# A nanobody for an SRA1/Sec31 domain-containing protein

The target is an SRA1/Sec31 domain-containing protein from *Allomyces macrogynus*.

Target sequence: MTIPGWNDPNAAIFHAHLDDTADAAQDQVHARLAAVVDKVKAAPPAGLNTRIIADSEKRLQDVLQRLHTHALPTPLAAQIALVLDAYEAQNADETARQLQTLSTSFVDESRWIVGLRRLLAA

Starting nanobody, numbered sequentially rather than by an antibody scheme: QVQLQESGGGLVQAGGSLRLSCAASERTSSLKIVGWFRQGPGKEREFAAAIRLSDGSTYYADSVKGRFTISRDNDKNTVYLQMNSLKPDDTAVYYCAAEQVDIGNLVYEPDSYFYWGQGTQVTVSS

Structure prediction before any mutation:
């Protein structure tokens, strides 16, 4: 955050550094989430047909765009990362726990979270 | 694709009972949750009841608790909604809905369900 009418180089550098770190975290979450979508589409699991995969991808476009433009709140991006950490570690119980926390902490995000649950259940 | 077909609707006097059925075109073992929603005249679609097929857990709207019972048959292809002590306010089109994944506490939200039936009319007269 730069204060109008005054340039403190240390304050501007500090804010730019924090923004870059948060932006980089959202870029990483975006890439990891897009990779899940790509993996599921390339090798559809037996429990998901092409209609439900397409619906799930459509629901995720909102969060993917917000991650891409760095518009997601930092706590939300962090909770998505925790879900993905558990999923990538193949820890089904922890994935379910982190998805529950995601749903209860961010009630306004329910539409795309359903899409995420579908893709991660594969 | 899963297709859902409701049956059992009709006209009943207040205080009476009806049993709704939701038959799935594929085995319900591929489903994780089945719910019933209803839409009364001039009202928004609202949650009535749901059953989680993995563990049998049931969920009810406050307006129907104690009067409605959701259950499944032994072959797991049909879910039932037993509606007792019916009131004129229960008049609505009742829709069956289903989802293939556990949706946690989102069971109450119609947008969380992918598959929907066409609905069956329930009319409760005074």
């Amino acid at each position: 955050m730069t204060i109008p009418g005054w340039n403190d180089p240390n304050a501007a550098i500090f804010h730019a550094h924090l923004d870059d770190t948060a932006d980089a975290a959202q870029d990483q979450v975006h890439a990891r989430l897009a990779a899940v979508v790509d993996k599921v589409k390339a090798a559809p699991p037996a429990g998901l047909n092409t209609r439900i995969i397409a619906d799930s991808e459509k629901r995720l476009q909102d969060v993917l765009q917000r991650l891409h433009t760095h518009a997601l709140p930092t706590p939300l991006a962090a909770q998505i990362a925790l879900v993905l950490d558990a999923y990538e570690a193949q820890n089904a119980d922890e994935t379910a726990r982190q998805l529950q926390t995601l749903s209860t902490s961010f009630v306004d995000e329910s539409r795309w979270i359903v899409g995420l649950r579908r893709l991660l259940a594969a | 694709q899963v297709q859902l077909q409701e049956s059992g609707g009709g006209l009943v006097q207040a205080g009476g009972s009806l049993r709704l059925s939701c038959a799935a075109s594929e085995r319900t073992s591929s489903l994780k949750i089945v719910g019933w929603f209803r839409q009364g005249p001039g009202k928004e679609r609202e949650f009535a009841a749901a059953i989680r097929l993995s563990d049998g857990s049931t969920y009810y709207a406050d307006s129907v608790k104690g009067r409605f019972t959701i259950s499944r048959d032994n072959d797991k292809n049909t879910v039932y909604l037993q509606m007792n002590s019916l009131k004129p306010d229960d008049t609505a089109v009742y829709y069956c809905a289903a989802e293939q994944v556990d949706i946690g506490n989102l069971v109450y939200e119609p947008d969380s369900y992918f598959y929907w039936g066409q609905g069956t009319q329930v009319t409760v007269s005074s």

Nothing here is measured: every structure and outcome is a computed prediction.

## CDR3 against the target's helices

Problem: Is the F114L/D102S candidate expected to keep, gain or lose binding?

Solution: It is likely to lose a great deal. In the starting design, the first incumbent, binder Phe114 rests against target Arg51, Ile52, Asp55 and Arg118, while binder Asp102 only grazes target Arg117. The candidate cannot be placed reliably, so its contacts are unknown. Leucine may cover this patch less well than a flat ring, but either substitution could be responsible.

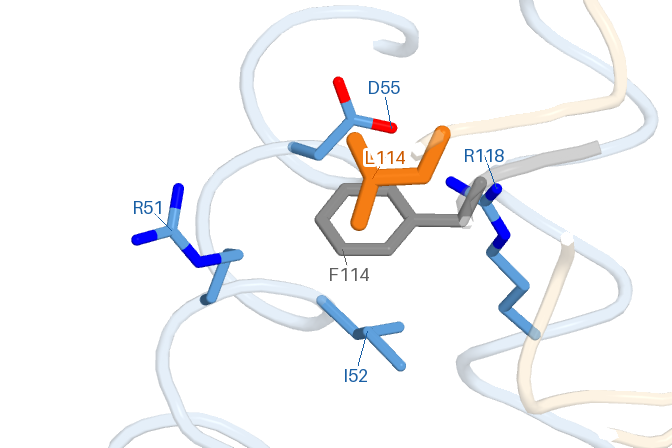
F114L is shown beside target Arg51, Ile52, Asp55 and Arg118, with the old side chain gray, the new one orange and target residues blue. In every panel, a dashed line is a polar contact in that particular model; only those that persist from model to model count as bonds in the text.

Problem: True or false: S112N/F114D strengthens predicted binding.

Solution: False; predicted binding gets much weaker. Binder Ser112 only brushes target Val114 and Arg118, so it has little to give up. No dependable arrangement emerges, but replacing binder Phe114 with aspartate removes the ring and could put a negative charge beside target Asp55.

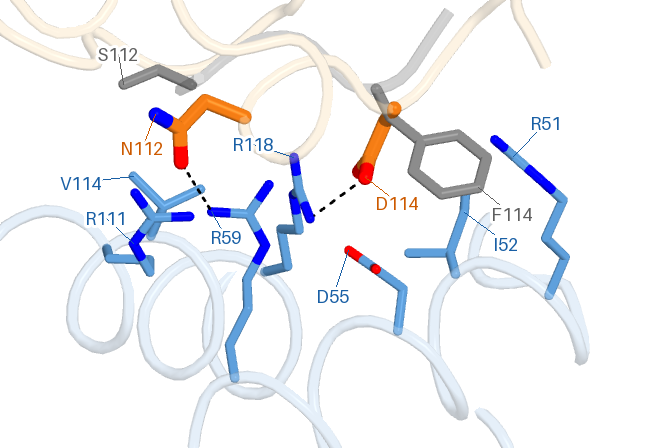
S112N/F114D is shown with target residues including Ile52, Asp55, Val114 and Arg118.

Problem: Does D111E/F114L leave predicted binding unchanged?

Solution: No, it is computed to go down. Binder Asp111 forms salt bridges with target Arg59 and Arg111, packs against the latter and hydrogen-bonds to the former through its own backbone. Glutamate keeps the charge but reaches farther, and binder Phe114 again loses its ring. The candidate's placement is uncertain, and the two effects cannot be separated.

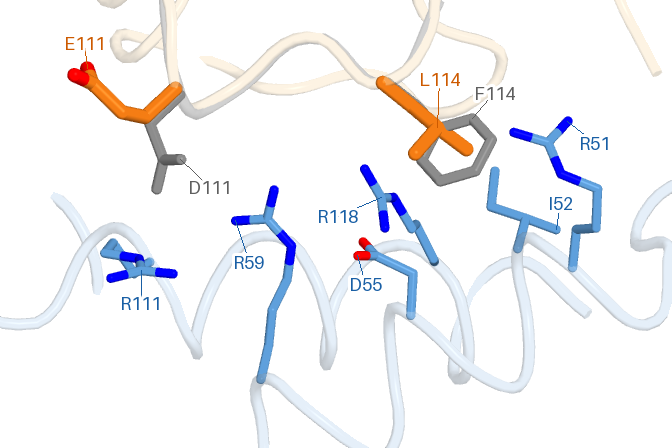
D111E/F114L is overlaid on the incumbent's pose near target Ile52, Asp55, Arg59 and Arg111.

Problem: How does modelled binding shift, if at all, with S112Y/F114I?

Solution: It shifts downward in the prediction, with no trustworthy pose. Tyrosine adds bulk where binder Ser112 skims target Val114 and Arg118. Isoleucine is hydrophobic, but its branched shape may be a poor stand-in for the ring of binder Phe114.

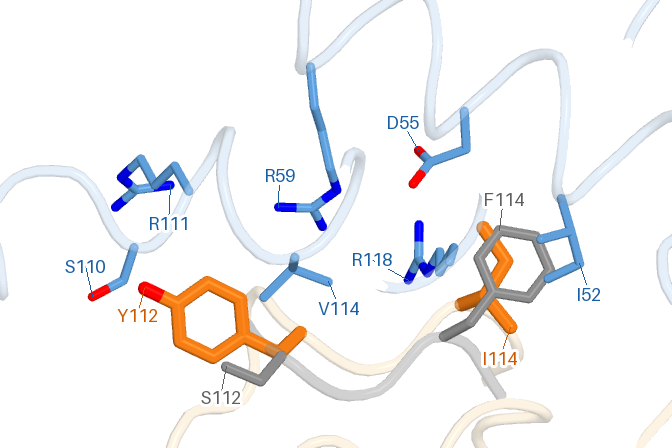
S112Y/F114I appears with target Ile52, Asp55, Ser110, Val114 and Arg118.

Problem: Should D102R/D111T be expected to keep, gain or lose binding?

Solution: It is likely to lose binding. The binder gives up one aspartate near target Arg117 and another paired with target Arg59 and Arg111. The new contacts are unresolved, but removing two negative charges and adding a positive one plausibly suits this arginine-rich surface poorly.

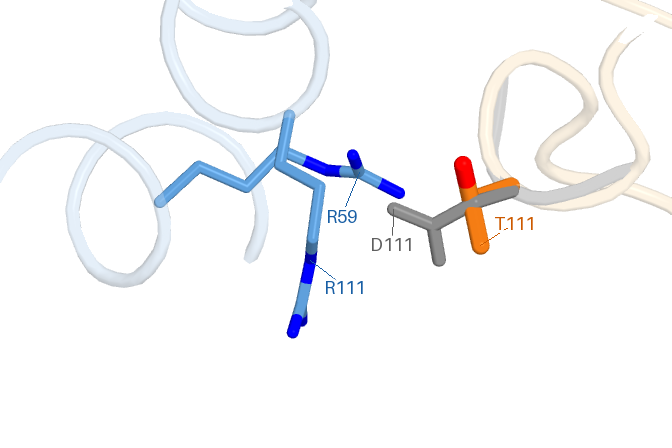
D111T is overlaid on the incumbent's pose beside target Arg59 and Arg111.

Problem: True or false: D111Y/S112W is predicted to tighten binding.

Solution: False; predicted binding weakens sharply, and the candidate finds no convincing position. Tyrosine cannot reproduce the salt bridges from binder Asp111 to target Arg59 and Arg111, and two adjacent large rings may crowd a space previously held by small side chains.

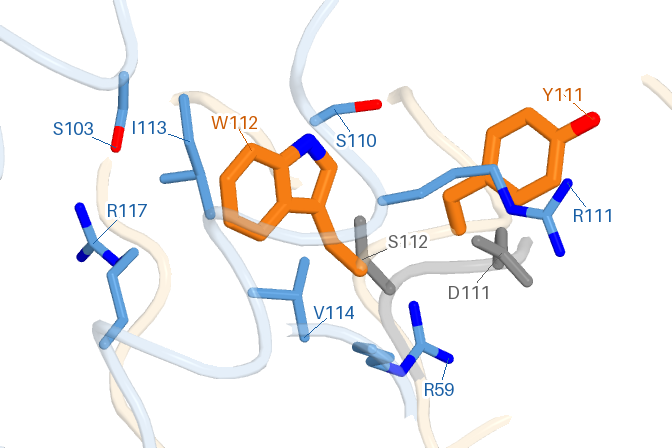
D111Y/S112W appears with target Arg59, Ser110, Arg111, Val114 and Arg117.

## Target Ser110 and the surrounding surface

Problem: Does R52S/L106V leave modelled binding unchanged?

Solution: No, modelled binding goes up, and this candidate becomes the incumbent, carrying both substitutions forward. Binder Val106 packs against target Ser110 as leucine does before it, and binder Tyr115 gains a contact with target Ile52. Binder position 52, in CDR2, makes no lasting contact as either arginine or serine. Shedding a positive charge or trimming the CDR3 side chain might help, but the contacts do not settle the cause.

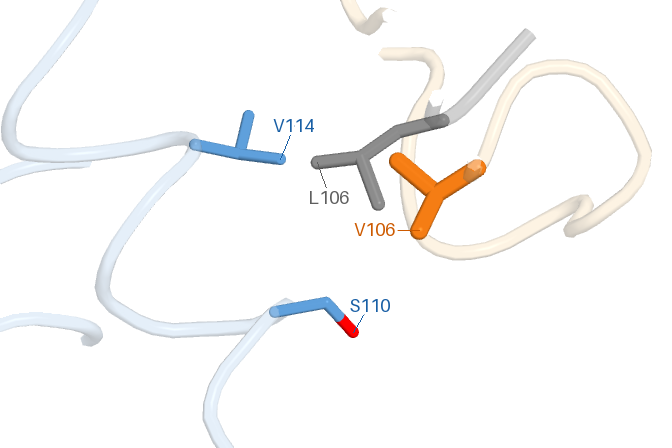
L106V is shown beside target Ser110 and Val114.

Problem: Could you tell me how predicted binding shifts, if at all, with D111W/F114D?

Solution: It shifts far downward in the prediction. In the incumbent, binder Asp111 pairs with target Arg59 and Arg111, and binder Phe114 covers the patch around target Ile52. The candidate, which has no reliable pose, swaps the places of an acid and an aromatic ring, suggesting that their location matters.

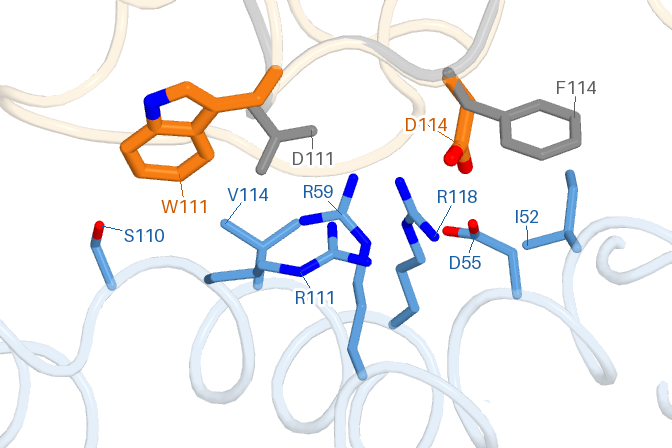
D111W/F114D is overlaid on the incumbent's pose near target Ile52, Asp55, Arg59 and Arg111.

Problem: Is E99L/V101I likely to keep, gain or lose binding?

Solution: A large loss is expected. Binder Glu99 forms a salt bridge with target Arg118, and binder Val101 lies against target Arg117 and Arg118. Leucine cannot pair with a charge, and isoleucine's extra carbon may fit poorly, though the modelled complex is too uncertain to show either effect.

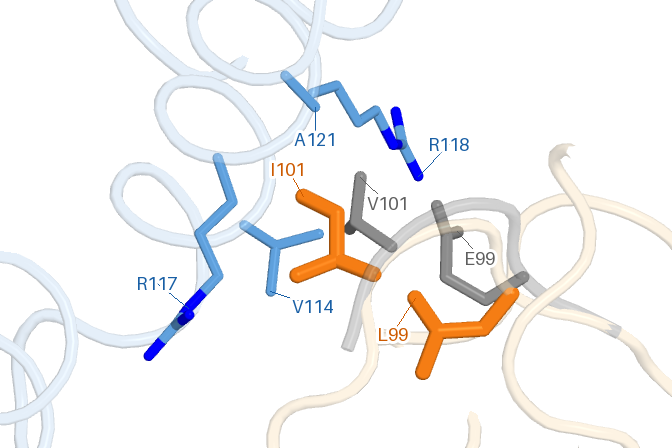
E99L/V101I is overlaid on the incumbent's pose beside target Val114, Arg117, Arg118 and Ala121.

Problem: True or false: N105S/S112Q strengthens computed binding.

Solution: True, computed binding improves greatly, and both substitutions pass into the new incumbent. Where binder Ser112 hardly reaches the target, Gln112 hydrogen-bonds to the backbone and side chain of target Ser110 and packs against target Ser110 and Val114. Binder position 105 loses its faint contact with target Ser103 and Val107, and binder Tyr115 no longer packs against target Ile52. Glutamine's reach and amide group are the likeliest explanation, although neither substitution is tested alone.

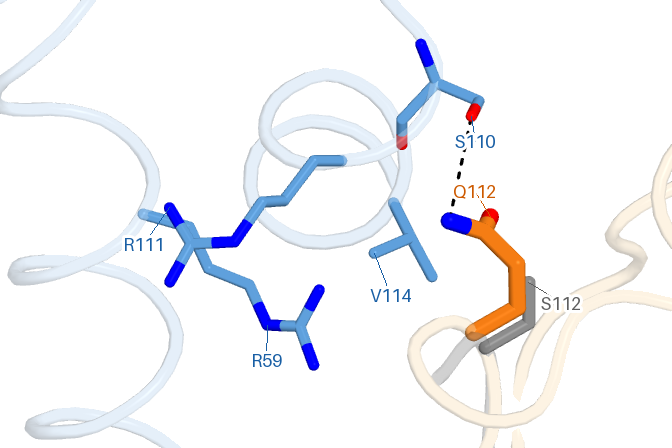
S112Q appears with target Arg59, Ser110, Arg111 and Val114.

## The target's Gly47 loop and nearby helices

Problem: Does Q100S/F114W leave predicted binding where it is?

Solution: No, it is predicted to fall steeply. Binder Gln100 hydrogen-bonds to the backbone of target Gly47 and, like binder Phe114, leans on target Ile52. The new geometry is unsettled, but serine may be too short to reach the loop, and tryptophan too large for the phenylalanine site.

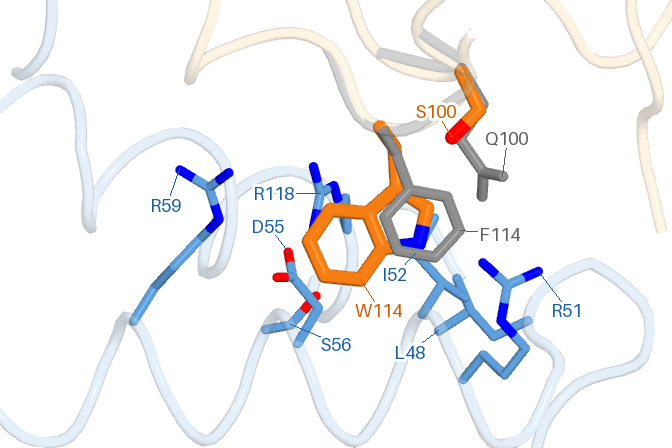
Q100S/F114W is overlaid on the incumbent's pose near target Leu48, Arg51, Ile52 and Asp55.

Problem: Which way, if any, does modelled binding move with Q100D/D102F?

Solution: Modelled binding moves far downward, without a credible pose. Aspartate is shorter than binder Gln100 and lacks its amide, so the link to target Gly47 may be lost. Phenylalanine also removes the charge of binder Asp102 at the edge of target Arg117.

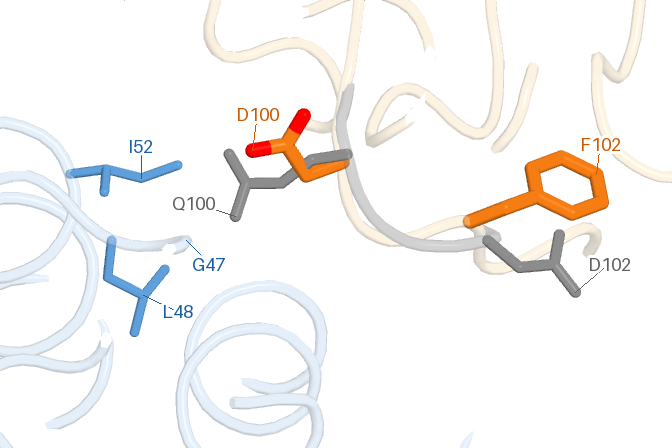
Q100D/D102F is overlaid on the incumbent's pose beside target Gly47, Leu48 and Ile52.

Problem: Would V101Q/Y115W be expected to keep, gain or lose binding?

Solution: It is likely to lose heavily. Binder Val101 packs against target Arg117 and Arg118; glutamine instead hydrogen-bonds to the former and to the latter's backbone, and rests against target Arg118 and Ala121. Binder Trp115 packs against target Ile52, which tyrosine only grazes. Binder Glu99 gains a salt bridge and binder Gln112 a hydrogen bond, both to target Arg117, while binder Ser105 hydrogen-bonds to target Gln100.

In exchange, binder Val106 leaves target Ser110, binder Gln112 loses its bond to that serine's backbone, and binder Asp111 loses its backbone bond to target Arg59. The new contacts may be worth less than those they displace.

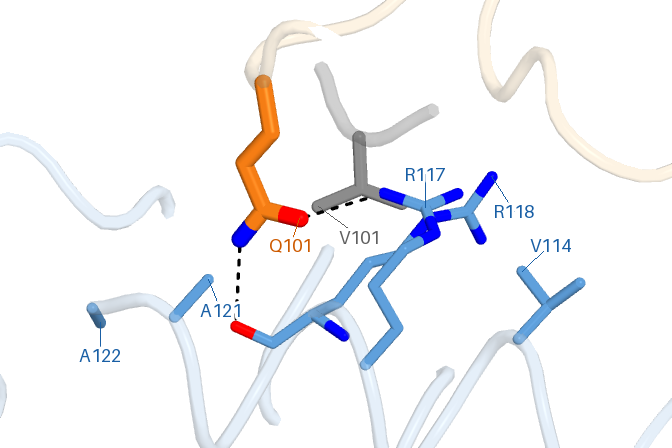
V101Q is shown with target Val114, Arg117, Arg118, Ala121 and Ala122.

Problem: True or false: D102W/F114I improves predicted binding.

Solution: False; predicted binding is far weaker, and no clear pose emerges. Tryptophan replaces a small binder acid near target Arg117, while isoleucine removes the ring lying against target Arg51, Ile52, Asp55 and Arg118. Either could account for the loss.

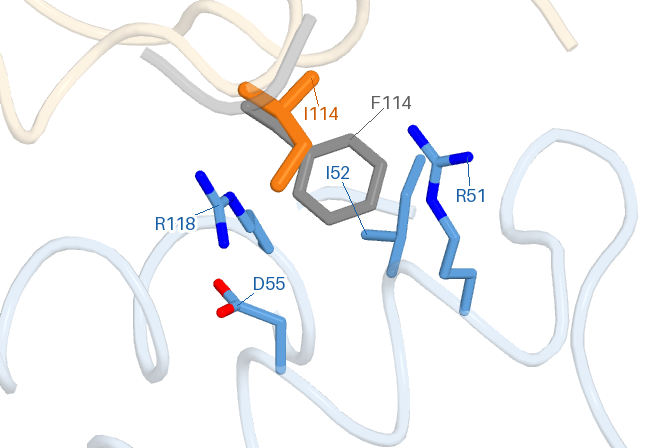
F114I appears beside target Arg51, Ile52, Asp55 and Arg118.

## CDR3 around target Arg117 and Arg118

Problem: Is computed binding unchanged by V101M/D111G?

Solution: No, computed binding drops sharply. Methionine is longer than binder Val101 and may sit awkwardly against target Arg117 and Arg118. In this incumbent, binder Asp111 holds target Arg59 only through a backbone hydrogen bond. Glycine could keep that bond but might loosen the loop; without a reliable structure, both ideas remain inferences.

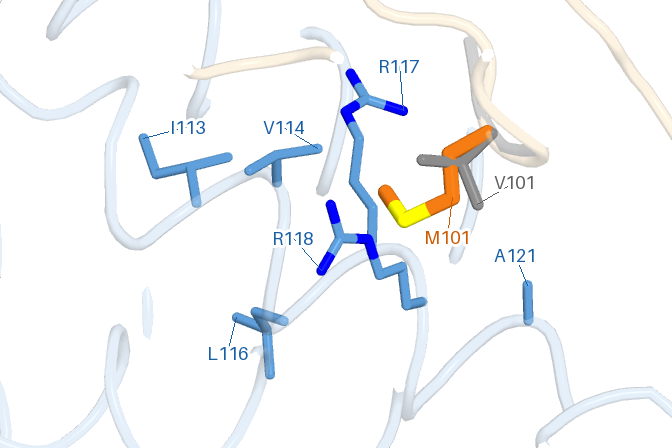
V101M is overlaid on the incumbent's pose near target Val114, Arg117, Arg118 and Ala121.

Problem: Can you say how predicted binding shifts, if at all, with E99P/F114Y?

Solution: It is predicted to shift far downward, with the placement left in doubt. Binder Glu99 touches target Val114 and pairs with target Arg118; proline removes that charge and constrains the backbone. Tyrosine keeps the ring of binder Phe114 but adds a hydroxyl, whose own effect is unknown.

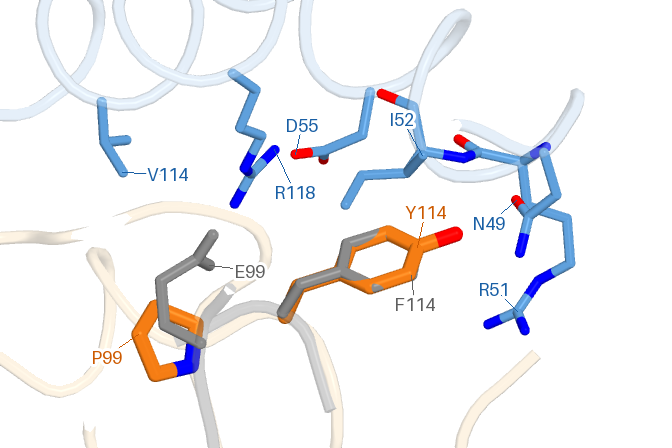
E99P/F114Y is overlaid on the incumbent's pose near target Ile52, Asp55, Val114 and Arg118.

Problem: Is V101A/F114Y predicted to keep, gain or lose binding?

Solution: It is likely to lose a great deal. Alanine offers less surface than binder Val101 to target Arg117 and Arg118, and tyrosine's hydroxyl may be unwelcome in the patch around target Ile52. The complex is too poorly defined to distinguish these possibilities.

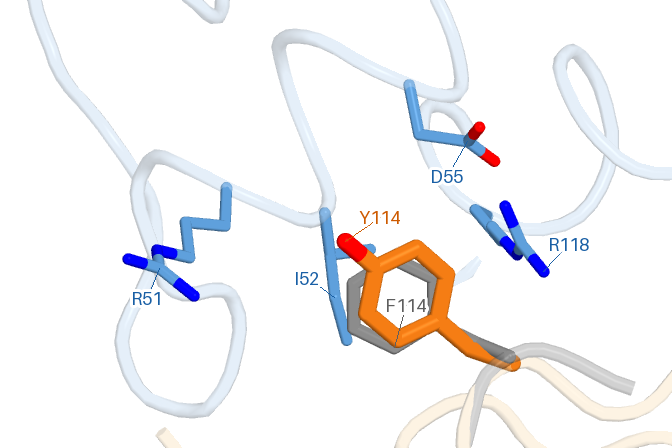
F114Y is shown beside target Arg51, Ile52, Asp55 and Arg118.

Problem: True or false: V101Q/Q112D strengthens modelled binding.

Solution: False; modelled binding gets much weaker, with no dependable arrangement. Aspartate probably cannot reproduce the hydrogen bonds from binder Gln112 to target Ser110. Glutamine again replaces the compact binder Val101 against target Arg117 and Arg118 with a longer, polar side chain.

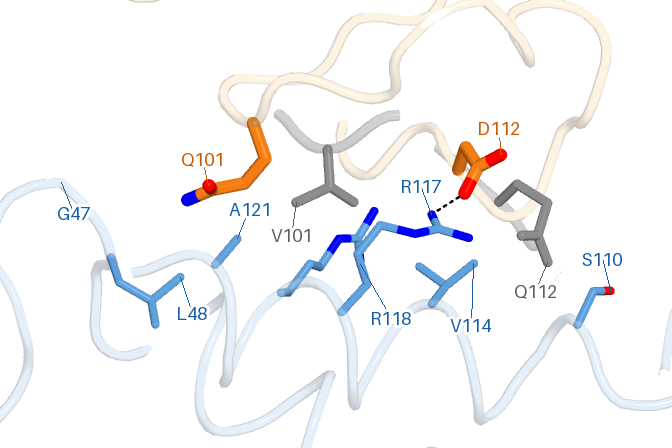
V101Q/Q112D appears with target Ser110, Val114, Arg117, Arg118 and Ala121.

## The whole interface

The best design carries R52S/N105S/L106V/S112Q. It is predicted to bind far better than the starting nanobody, with moderate confidence in the modelled interface.

Final sequence: QVQLQESGGGLVQAGGSLRLSCAASERTSSLKIVGWFRQGPGKEREFAAAISLSDGSTYYADSVKGRFTISRDNDKNTVYLQMNSLKPDDTAVYYCAAEQVDIGSVVYEPDQYFYWGQGTQVTVSS

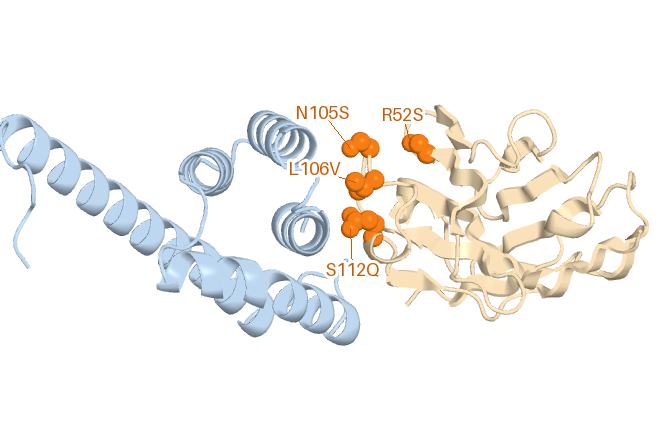
The final complex shows the target in pale blue and the binder in pale orange, with side chains that differ from the start as orange spheres.

The predictions favor an interface carried by CDR3. On the binder, they favor a phenyl ring at 114 against target Arg51, Ile52, Asp55 and Arg118, an acid at 99 for target Arg118, and a compact valine at 101 against target Arg117 and Arg118. They also retain binder Gln100, which reaches the target's Gly47 loop, and binder Asp111, although its final contact with target Arg59 uses only the backbone.

Target Ser110 gathers packing from binder Val106 and hydrogen bonds from binder Glu109 and Gln112. A long, neutral amide at binder position 112 accompanies the largest predicted gain, while candidates with asparagine, aspartate or aromatic residues there fare worse.

Because all substitutions come in pairs, each single-position preference is an inference. With that limit, the predictions argue against replacing binder Phe114 or Val101, even with close relatives, removing acids that face the target's arginines, or adding hydrogen bonds at the expense of the contacts with target Ser110 and Arg59.